Side-chain choices for an antibody Fv against DNA polymerase subunit beta

The surface this Fv covered on its target, DNA polymerase subunit beta from unclassified Eubacteriales (possibly a single domain of it), comprised a helix with both charged and nonpolar side chains, the turn and strand following it, an acidic loop and the edge of another helix. All structures and outcomes here were predicted by computation, and none was checked at the bench.

Target sequence: MKEITPEIQQMLEELKEEVLKIAGSDVKKIILFGSYARGDYEEESDIDVMILVGSDNSKKYDNEIVDTQTDLCIKYGKVVMPLFYSYQYYKEKENSMPLYINVKNEGVTVYDAA

Starting Fv: VH: EVKLLESGPGLVQPSQTLSLTCTVSGFSSTKTLVSWVRQPPGKGLEWIAAIVGKRLARYNSALKSRLSINRDTSKSQVFLKMNSLQTEDTAIYFCTRLDFDDNKSYWGPGTMVTVSS VL: DIQMTQSPPSLSASLGDKVTITCQASQDLLNFVAWYQQKPGKAPRQLIRYANELALGTPSRFSGSGSGRDFSFSISNVASEDIASYYCLQRIRSYTFGAGTKLEIK

Backbone model:
């Protein structure tokens, strides 16, 4: 089981800071998931990050993150996948939708507004 | 064992468009960061462009108006196009994957492009 | 766009010397600078990452320092296999190489 490297920890901190600049108090939680959260990642594995926002229209941030995403990918030489989802929908489905079950069970919290 | 291999036209004329292909094999190459770097004979390295994932691209700002970088994930290929070639564009063109985690240099052997009338 | 001013353009050193190469950036780069070695006829190889971290397999006689806008790269105890060109690279939002420094051994 592989641990998260200092470079990836720094990248996640930078992503958190940029996400908070983009969406402010609308950000409820930021969760690392997938192979990086499980510790079974490979060199070419995506770094999957779920960003849970209070707004029902989480899609409004999809275009705003692209520049940050690209900068981080270049800066750290990795594929970073920041994805915006509704916090309320996640809470409703966290025990029933396979993606959300996995995030709940294996996710590593990067930021929690509570 | 990631391997990168450039292919291109060799000799082209001024004002034409350069088309280069980088074929990536080994690891998952469908999303990996790939850059193009060129080196004019006897001169230094110049980064041209990078692509990550299917569509996330950055370009050297001095060249950006002439450049387009694209990826065909089904063929594990990255393409570079450079319009309006000039003799100053004569160089060896490398595709490369900059990788900081495992200390491996992932560079192709380079392809020579000569722009001459 | 970020400029990287690398000095000197060439060096001539005796075996065992210490040499230092510098890069000055037009903007604050924090520590997002790497140093590359390119031996004649070969593809470049990364020696230093994040300004001062040796890449895996880099001999300890190589070192890097600096942050912000001013960066240095040094070779202690220069050996004949160090004949190469050396480049700094900024990597904060894009990439820019310095112009390079050619090291010769006399």
């Amino acid at each position: 089981m592989k641990e998260i490297t200092p470079e990836i920890q720094q990248m996640l901190e930078e992503l958190k800071e940029e996400v908070l600049k983009i969406a402010g108090s609308d950000v409820k939680k930021i969760i690392l998931f997938g192979s990086y959260a499980r510790g079974d990642y490979e060199e070419e594995s995506d770094i999957d990050v779920m960003i849970l926002v209070g707004s029902d229209n989480s899609k409004k941030y999809d275009n705003e993150i692209v520049d940050t995403q690209t900068d981080l990918c270049i800066k750290y030489g990795k594929v970073v996948m920041p994805l915006f989802y509704s916090y309320q929908y996640y809470k409703e489905k966290e025990n029933s939708m396979p993606l959300y079950i996995n995030v709940k069970n294996e996710g590593v919290t990067v930021y929690d507004a509570a | 064992e990631v391997k990168l291999l450039e292919s291109g036209p060799g000799l082209v004329q001024p004002s034409q468009t350069l088309s280069l292909t980088c074929t990536v094999s080994g690891f998952s190459s469908t999303k990996t960061l790939v850059s193009w770097v060129r080196q004019p004979p006897g001169k230094g390295l110049e980064w041209i462009a990078a692509i990550v994932g299917k569509r996330l691209a950055r370009y050297n700002s001095a060249l950006k108006s002439r450049l387009s970088i694209n990826r065909d994930t089904s063929k594990s290929q990255v393409f570079l196009k450079m319009n309006s070639l000039q003799t100053e564009d004569t160089a060896i063109y490398f595709c490369t994957r900059l990788d900081f985690d495992d200390n491996k240099s992932y560079w192709g052997p380079g392809t020579m492009v000569t722009v001459s009338s | 766009d970020i400029q990287m001013t690398q000095s000197p353009p060439s060096l001539s050193a005796s075996l065992g010397d210490k040499v230092t190469i510098t890069c000055q950036a037009s903007q604050d780069l924090l520590n997002f600078v790497a140093w590359y070695q390119q031996k004649p006829g070969k593809a470049p190889r990364q020696l230093i990452r994040y300004a001062n971290e040796l890449a895996l397999g880099t001999p300890s006689r190589f070192s890097g320092s600096g942050s912000g806008r001013d960066f240095s790269f040094s070779i202690s105890n220069v050996a004949s296999e160090d004949i190469a060109s050396y480049y700094c690279l900024q990597r904060i939002r894009s990439y820019t190489f310095g112009a390079g420094t050619k090291l010769e051994i006399k």

Numbering is sequential along each chain and follows no antibody scheme. Binder residues are marked VH or VL, and unmarked residues belong to the target. Each variant was built on the current lead, initially the starting Fv, and compared with it.

When VH F27I/VL Y50D was introduced, the predicted complex was far weaker. In CDR-H1, isoleucine still rested against target E44, as phenylalanine had. In CDR-L2, aspartate gave up the tyrosine's packing on E7, and VL F32 also lost Y76. Putting an acid near a glutamate was a plausible cost, though neither mutation was tested alone.

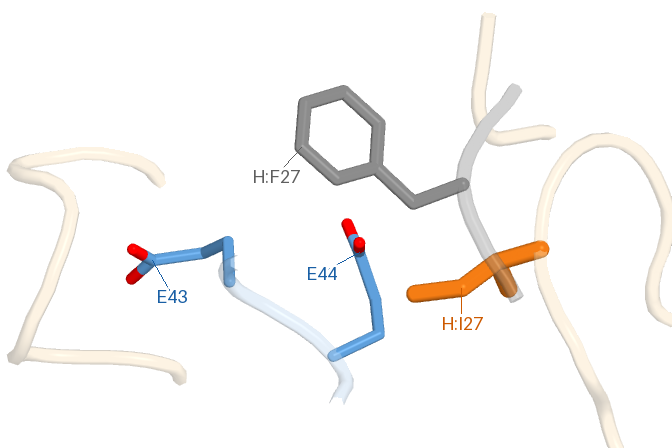
VH F27I beside target E43 and E44, with the old side chain in gray, the new one in orange and target residues in blue. These views use one predicted model apiece and draw its polar contacts as dashes; the text counts only contacts that most of the models share.

Against the target, the VH R97N/VL R91F variant was predicted to perform far worse than the current lead. These CDR3 arginines had only grazed the target, VH R97 at E43 and E44 and VL R91 along I74 to G77. The variant could not be placed reliably, so its contacts were unknown. Removing two positive charges may have mattered on this acidic surface, or the arginines may have supported their loops.

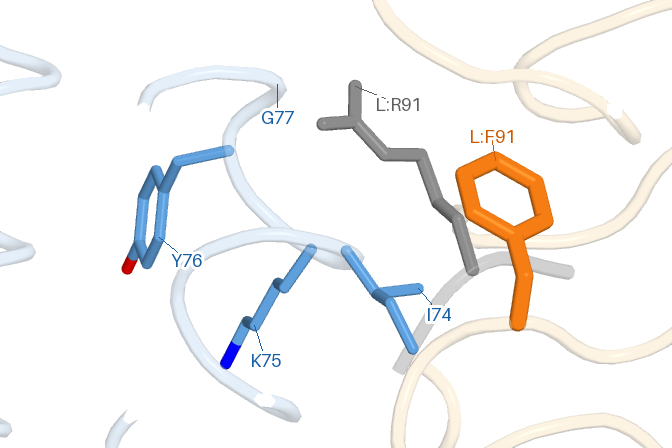
VL R91F with target I74, K75, Y76 and G77.

Relative to the current lead, VH R97T/VL S94I made the Fv a poorer predicted binder. The CDR-H3 threonine found no lasting contact, and the CDR-L3 isoleucine only brushed D71 and I74. The Fv shifted, bringing VH F100 onto I74 and G77, while VH F27 lost E44, VL F32 lost Y76, and VH R58 traded its hydrogen bond to the D67 backbone for packing. A second loss involving VH R97 suggested a role for it, without isolating one.

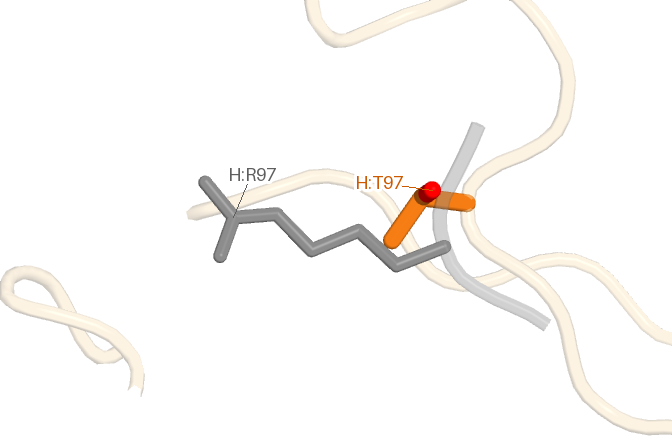
VH R97T, with the old binder laid onto the new pose.

The VH S28H/V52M variant kept about the same predicted affinity and was not carried forward. Histidine in CDR-H1 lost the serine's faint contact with E44. In CDR-H2, valine had packed against C73 and V79, whereas methionine held only C73, so the longer nonpolar side chain seemed tolerated without adding anything.

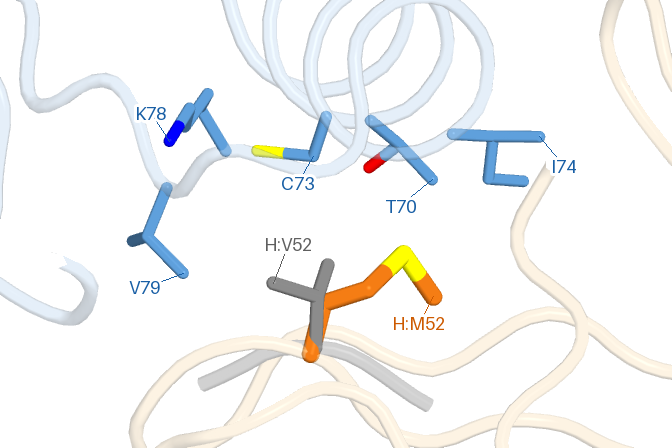
VH V52M among target T70, C73, I74, K78 and V79.

The pair VH F100Y/VL L30E outperformed the current lead in the predictions and replaced it. In CDR-H3, phenylalanine had only skimmed K75 and Y76, but tyrosine lay against E43 and E44 and hydrogen-bonded to E44. In CDR-L1, leucine had had no stable partner, while glutamate formed a salt bridge with K75, despite sitting near the like charge of E14. Both mutations gave a charged target residue a polar partner, and either could have driven the gain.

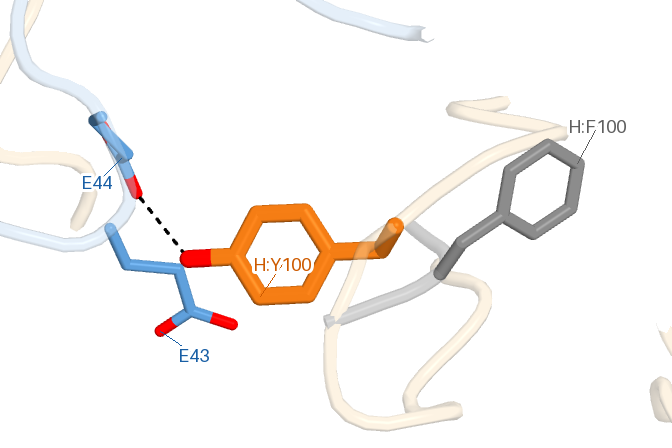
VH F100Y with target E43 and E44, the old binder laid onto the new pose.

With VH R58Y/VL R49Y introduced, the modelled complex was far weaker, and no trustworthy pose emerged. VL R49, in the framework, had barely reached E7. VH R58, in CDR-H2, had formed salt bridges with D67 and D71 while lying across T70 and I74. Tyrosine could offer packing but no positive charge, which made the VH mutation the likelier cause.

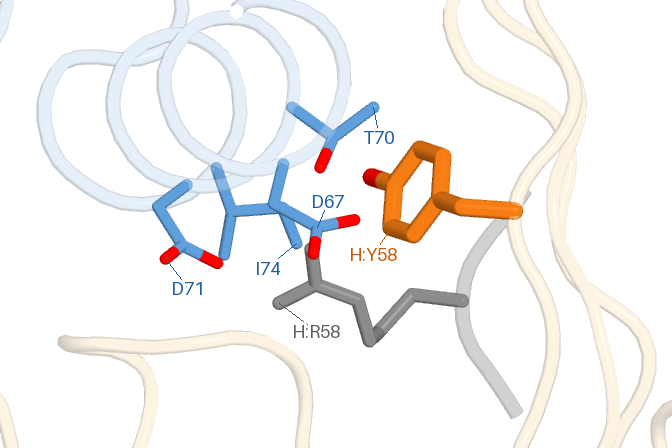
VH R58Y with target D67, T70, D71 and I74.

The VH L33V/Y100L variant was computed to perform worse against the target than the current lead. In CDR-H1, the shorter valine contacted C73 where leucine had contacted I74. Leucine at VH 100 surrendered the tyrosine's packing and hydrogen bond at the acidic loop and merely brushed K75. Either loss could have accounted for the result.

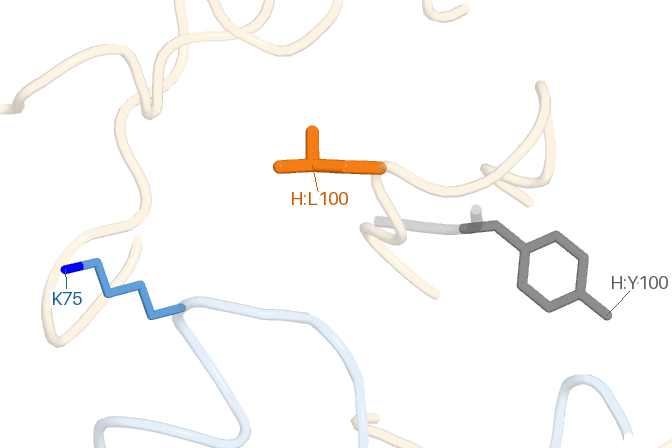
VH Y100L near target K75, with the old binder laid onto the new pose.

Compared with the current lead, VH F27I/R58G made the Fv a far poorer binder in the model. Isoleucine lost E44, and glycine left only a trace of contact with I74 in place of the arginine's packing and two salt bridges. The Fv moved, separating VH Y100 from E44 and VH L56 from T70. New contacts, including a VH T30 backbone hydrogen bond to E44 and VH V52 against I74, evidently did not compensate.

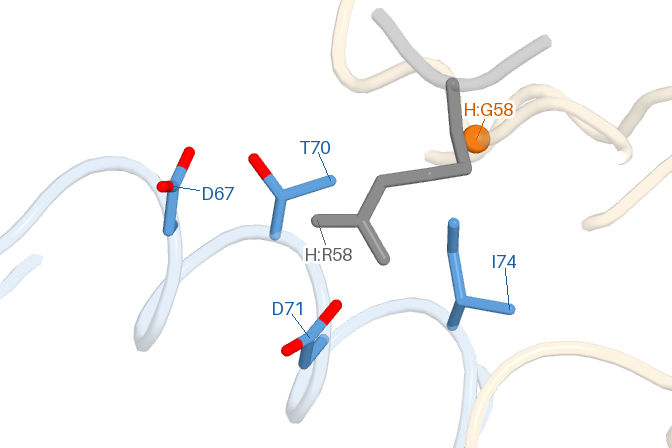
VH R58G with target D67, T70, D71 and I74.

The VH R58W/Y100F variant lost a great deal of predicted affinity and gave no dependable pose. It removed both the charge that had paired with D67 and D71 and the hydroxyl at the acidic loop. Phenylalanine at VH 100 had been compatible with a defined pose in the starting Fv, so suspicion again fell on VH 58, where aromatic bulk seemed no substitute for arginine.

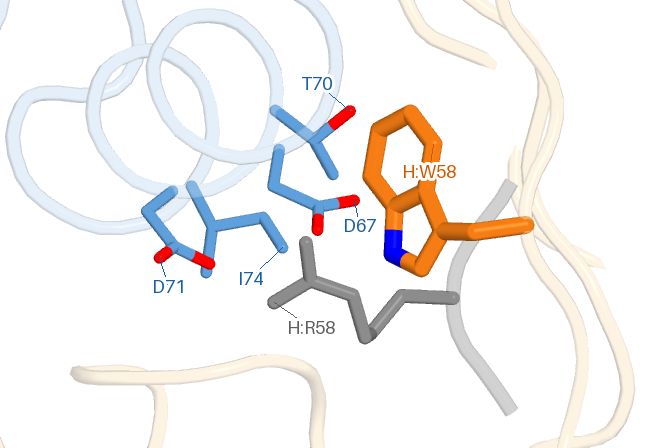
VH R58W with target D67, T70, D71 and I74.

The single mutation VH S28Y roughly matched the current lead in the predictions and was not kept. In this lead, serine had hydrogen-bonded to E44 through both backbone and side chain. Tyrosine instead lay along E42, E43 and E44, apparently an even trade of hydrogen bonding for packing.

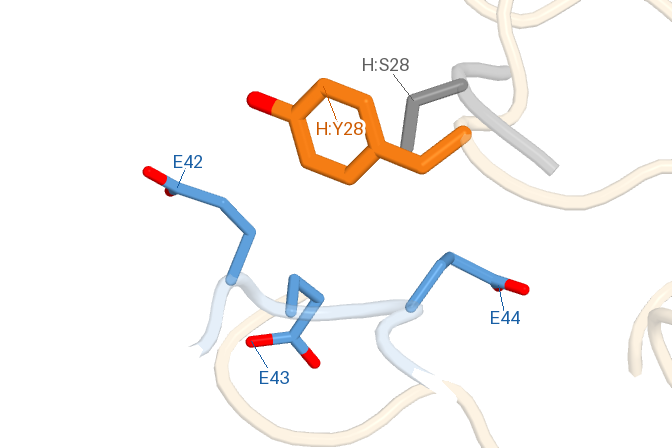
VH S28Y alongside target E42, E43 and E44.

When VH A57T was introduced, the predicted complex was tighter, and this variant became the current lead. The CDR-H2 residue only grazed T70 before and after. The new contacts appeared in CDR-H1, with VH S29 against E44 and VH K31 against V79. A beta-branched residue between VH L56 and VH R58 may have steadied the backbone, but its own contacts did not explain the gain.

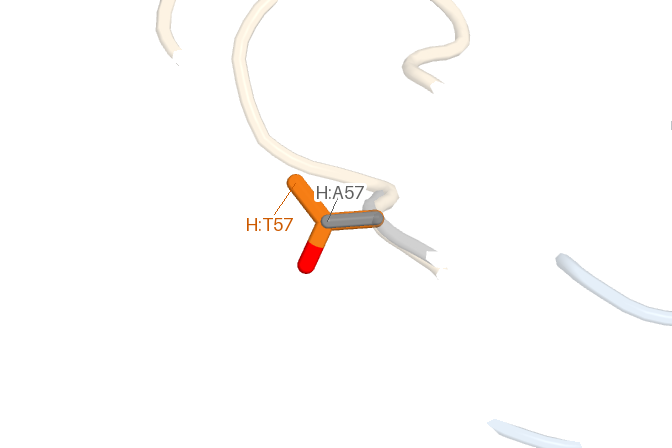
The VH A57T site in close-up.

Against the target, the VL Y50H/S94A variant was predicted to perform better than the current lead, and both mutations were carried forward. Tyrosine had packed against E7 and hydrogen-bonded to it, whereas histidine hardly reached it. Alanine, like serine, just brushed I74. Elsewhere, VH K31 and VL R93 lost their packing on V79 and D71, respectively, and VL R91 lost a hydrogen bond to the I74 backbone. The contacts offered no explanation for this improvement.

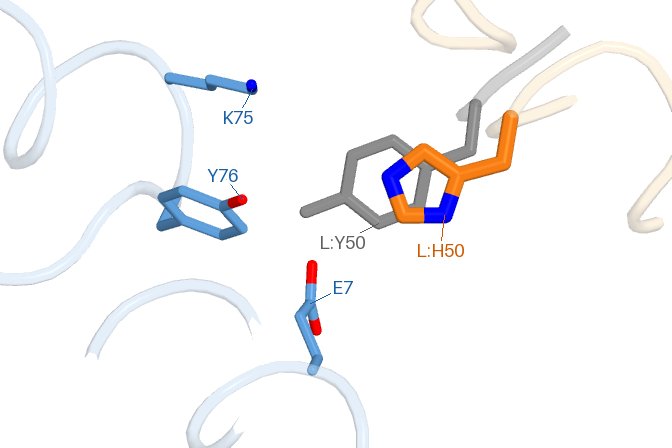
VL Y50H with target E7, K75 and Y76.

Relative to the current lead, VH S28P/VL F32Y made the Fv an about equivalent predicted binder, so the lead stayed. Proline sat against E44 as serine had, and the CDR-L1 tyrosine kept the phenylalanine's contact with K75 but not with Y76. VH 28 again seemed to accept quite different side chains.

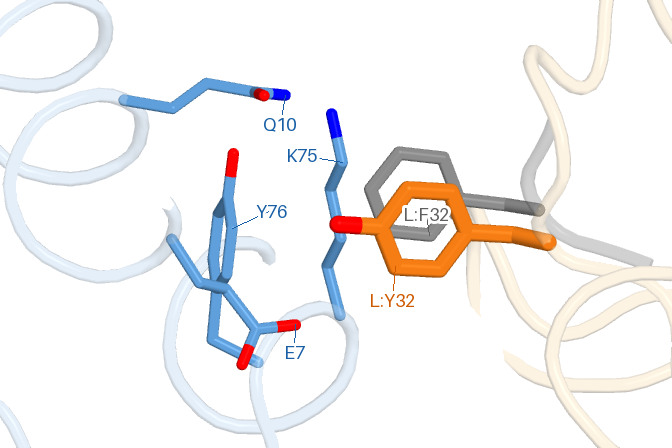
VL F32Y with target E7, Q10, K75 and Y76.

The VH T32H variant lost predicted affinity. This CDR-H1 histidine kept the threonine's hydrogen bond to E44 and added packing there, while VH K31 gained contact with E44 and VH R97 formed a salt bridge with E43. However, VH S29 and VH Y100 stopped packing against E44, and VH R97 lost its hydrogen bond to the G77 backbone. The larger ring probably disturbed neighbours that had already fitted well around the acidic loop.

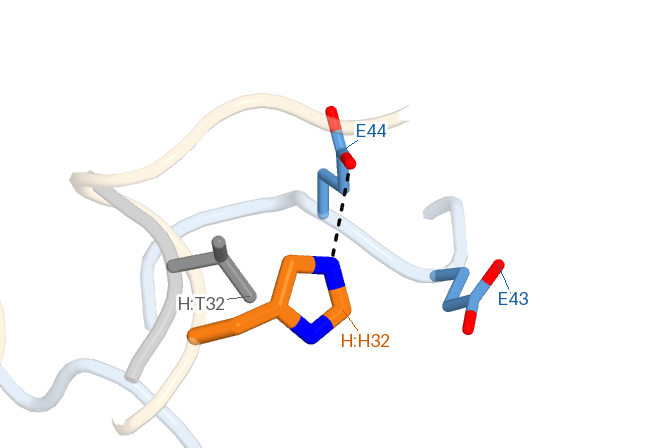
VH T32H beside target E43 and E44.

The combination VH S28Y/VL R49K underperformed the current lead in the model. Serine had packed against E44 and arginine had grazed E7, but neither replacement held a contact. The hydrogen bonds from VH T32 to E44 and from VH R97 to G77 disappeared, as did VH Y100 packing on E44. VH S28Y had been neutral in an earlier lead, which hinted at the lysine, but the tyrosine behaved differently here and could not be cleared.

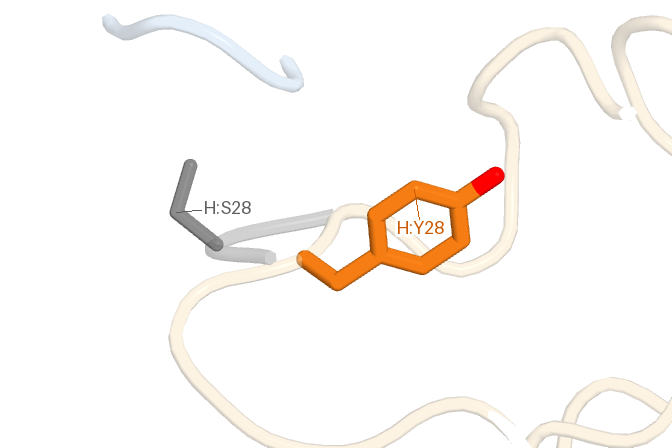
VH S28Y, with the old binder laid onto the new pose.

When VH L33I/G53Y was introduced, the computed complex was weaker. Isoleucine met G77 instead of I74, which VH V52 picked up. In CDR-H2, tyrosine packed against V79 and M81, where glycine had scarcely reached V79. Meanwhile VH S29 lost its packing on E44, and VH T32 and VH R97 lost their hydrogen bonds to E44 and G77. The added nonpolar contact apparently did not repay those losses.

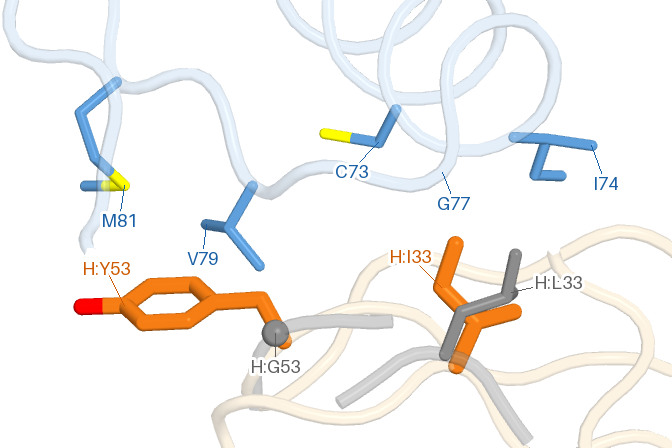
VH L33I/G53Y with target C73, I74, G77, V79 and M81.

The best design overall carried VH A57T/F100Y and VL L30E/Y50H/S94A. It was predicted to bind far better than the starting Fv, and its interface was modelled with confidence.

Final Fv: VH: EVKLLESGPGLVQPSQTLSLTCTVSGFSSTKTLVSWVRQPPGKGLEWIAAIVGKRLTRYNSALKSRLSINRDTSKSQVFLKMNSLQTEDTAIYFCTRLDYDDNKSYWGPGTMVTVSS VL: DIQMTQSPPSLSASLGDKVTITCQASQDLENFVAWYQQKPGKAPRQLIRHANELALGTPSRFSGSGSGRDFSFSISNVASEDIASYYCLQRIRAYTFGAGTKLEIK

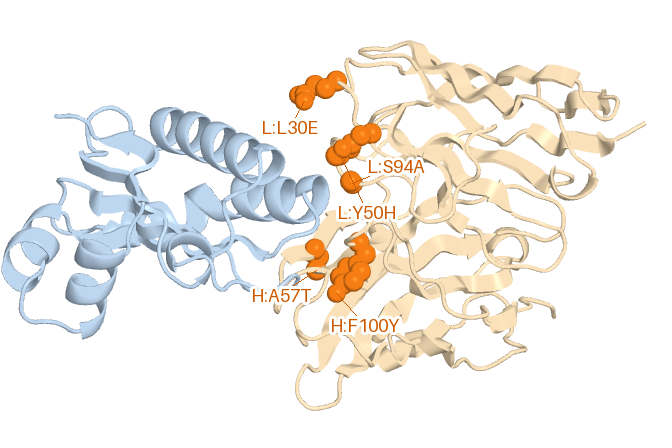
The whole final complex, with the target in pale blue, the binder in pale orange and side chains that differ from the start as orange spheres.

Along the target helix, the predictions favored arginine at VH 58, whose charged tip paired with D67 and D71 while the side chain covered T70 and I74. Every variant replacing it fared far worse, although each carried a second mutation. Nonpolar packing surrounded it, with VH L33 and VL Y95 on I74, VH V52 on C73, and VH L56 on Q69 and T70. At K75, the favored arrangement was an acid at VL 30 with packing from VL F32 and VL I92.

At the acidic loop, the predictions favored hydrogen-bond donors for E44, namely tyrosine at VH 100 and a compact threonine at VH 32. They also favored threonine at VH 57 and the VL H50/A94 pair, for reasons the direct contacts did not reveal, while VH 28 was fairly permissive. They disfavored variants that removed the arginines at VH 58, VH 97, VL 49 or VL 91, placed an acid near E7, or swapped VH L33 for a beta-branched residue, all on evidence from paired mutations. Added bulk was also disfavored where it came at the expense of the existing contacts with E44 and G77.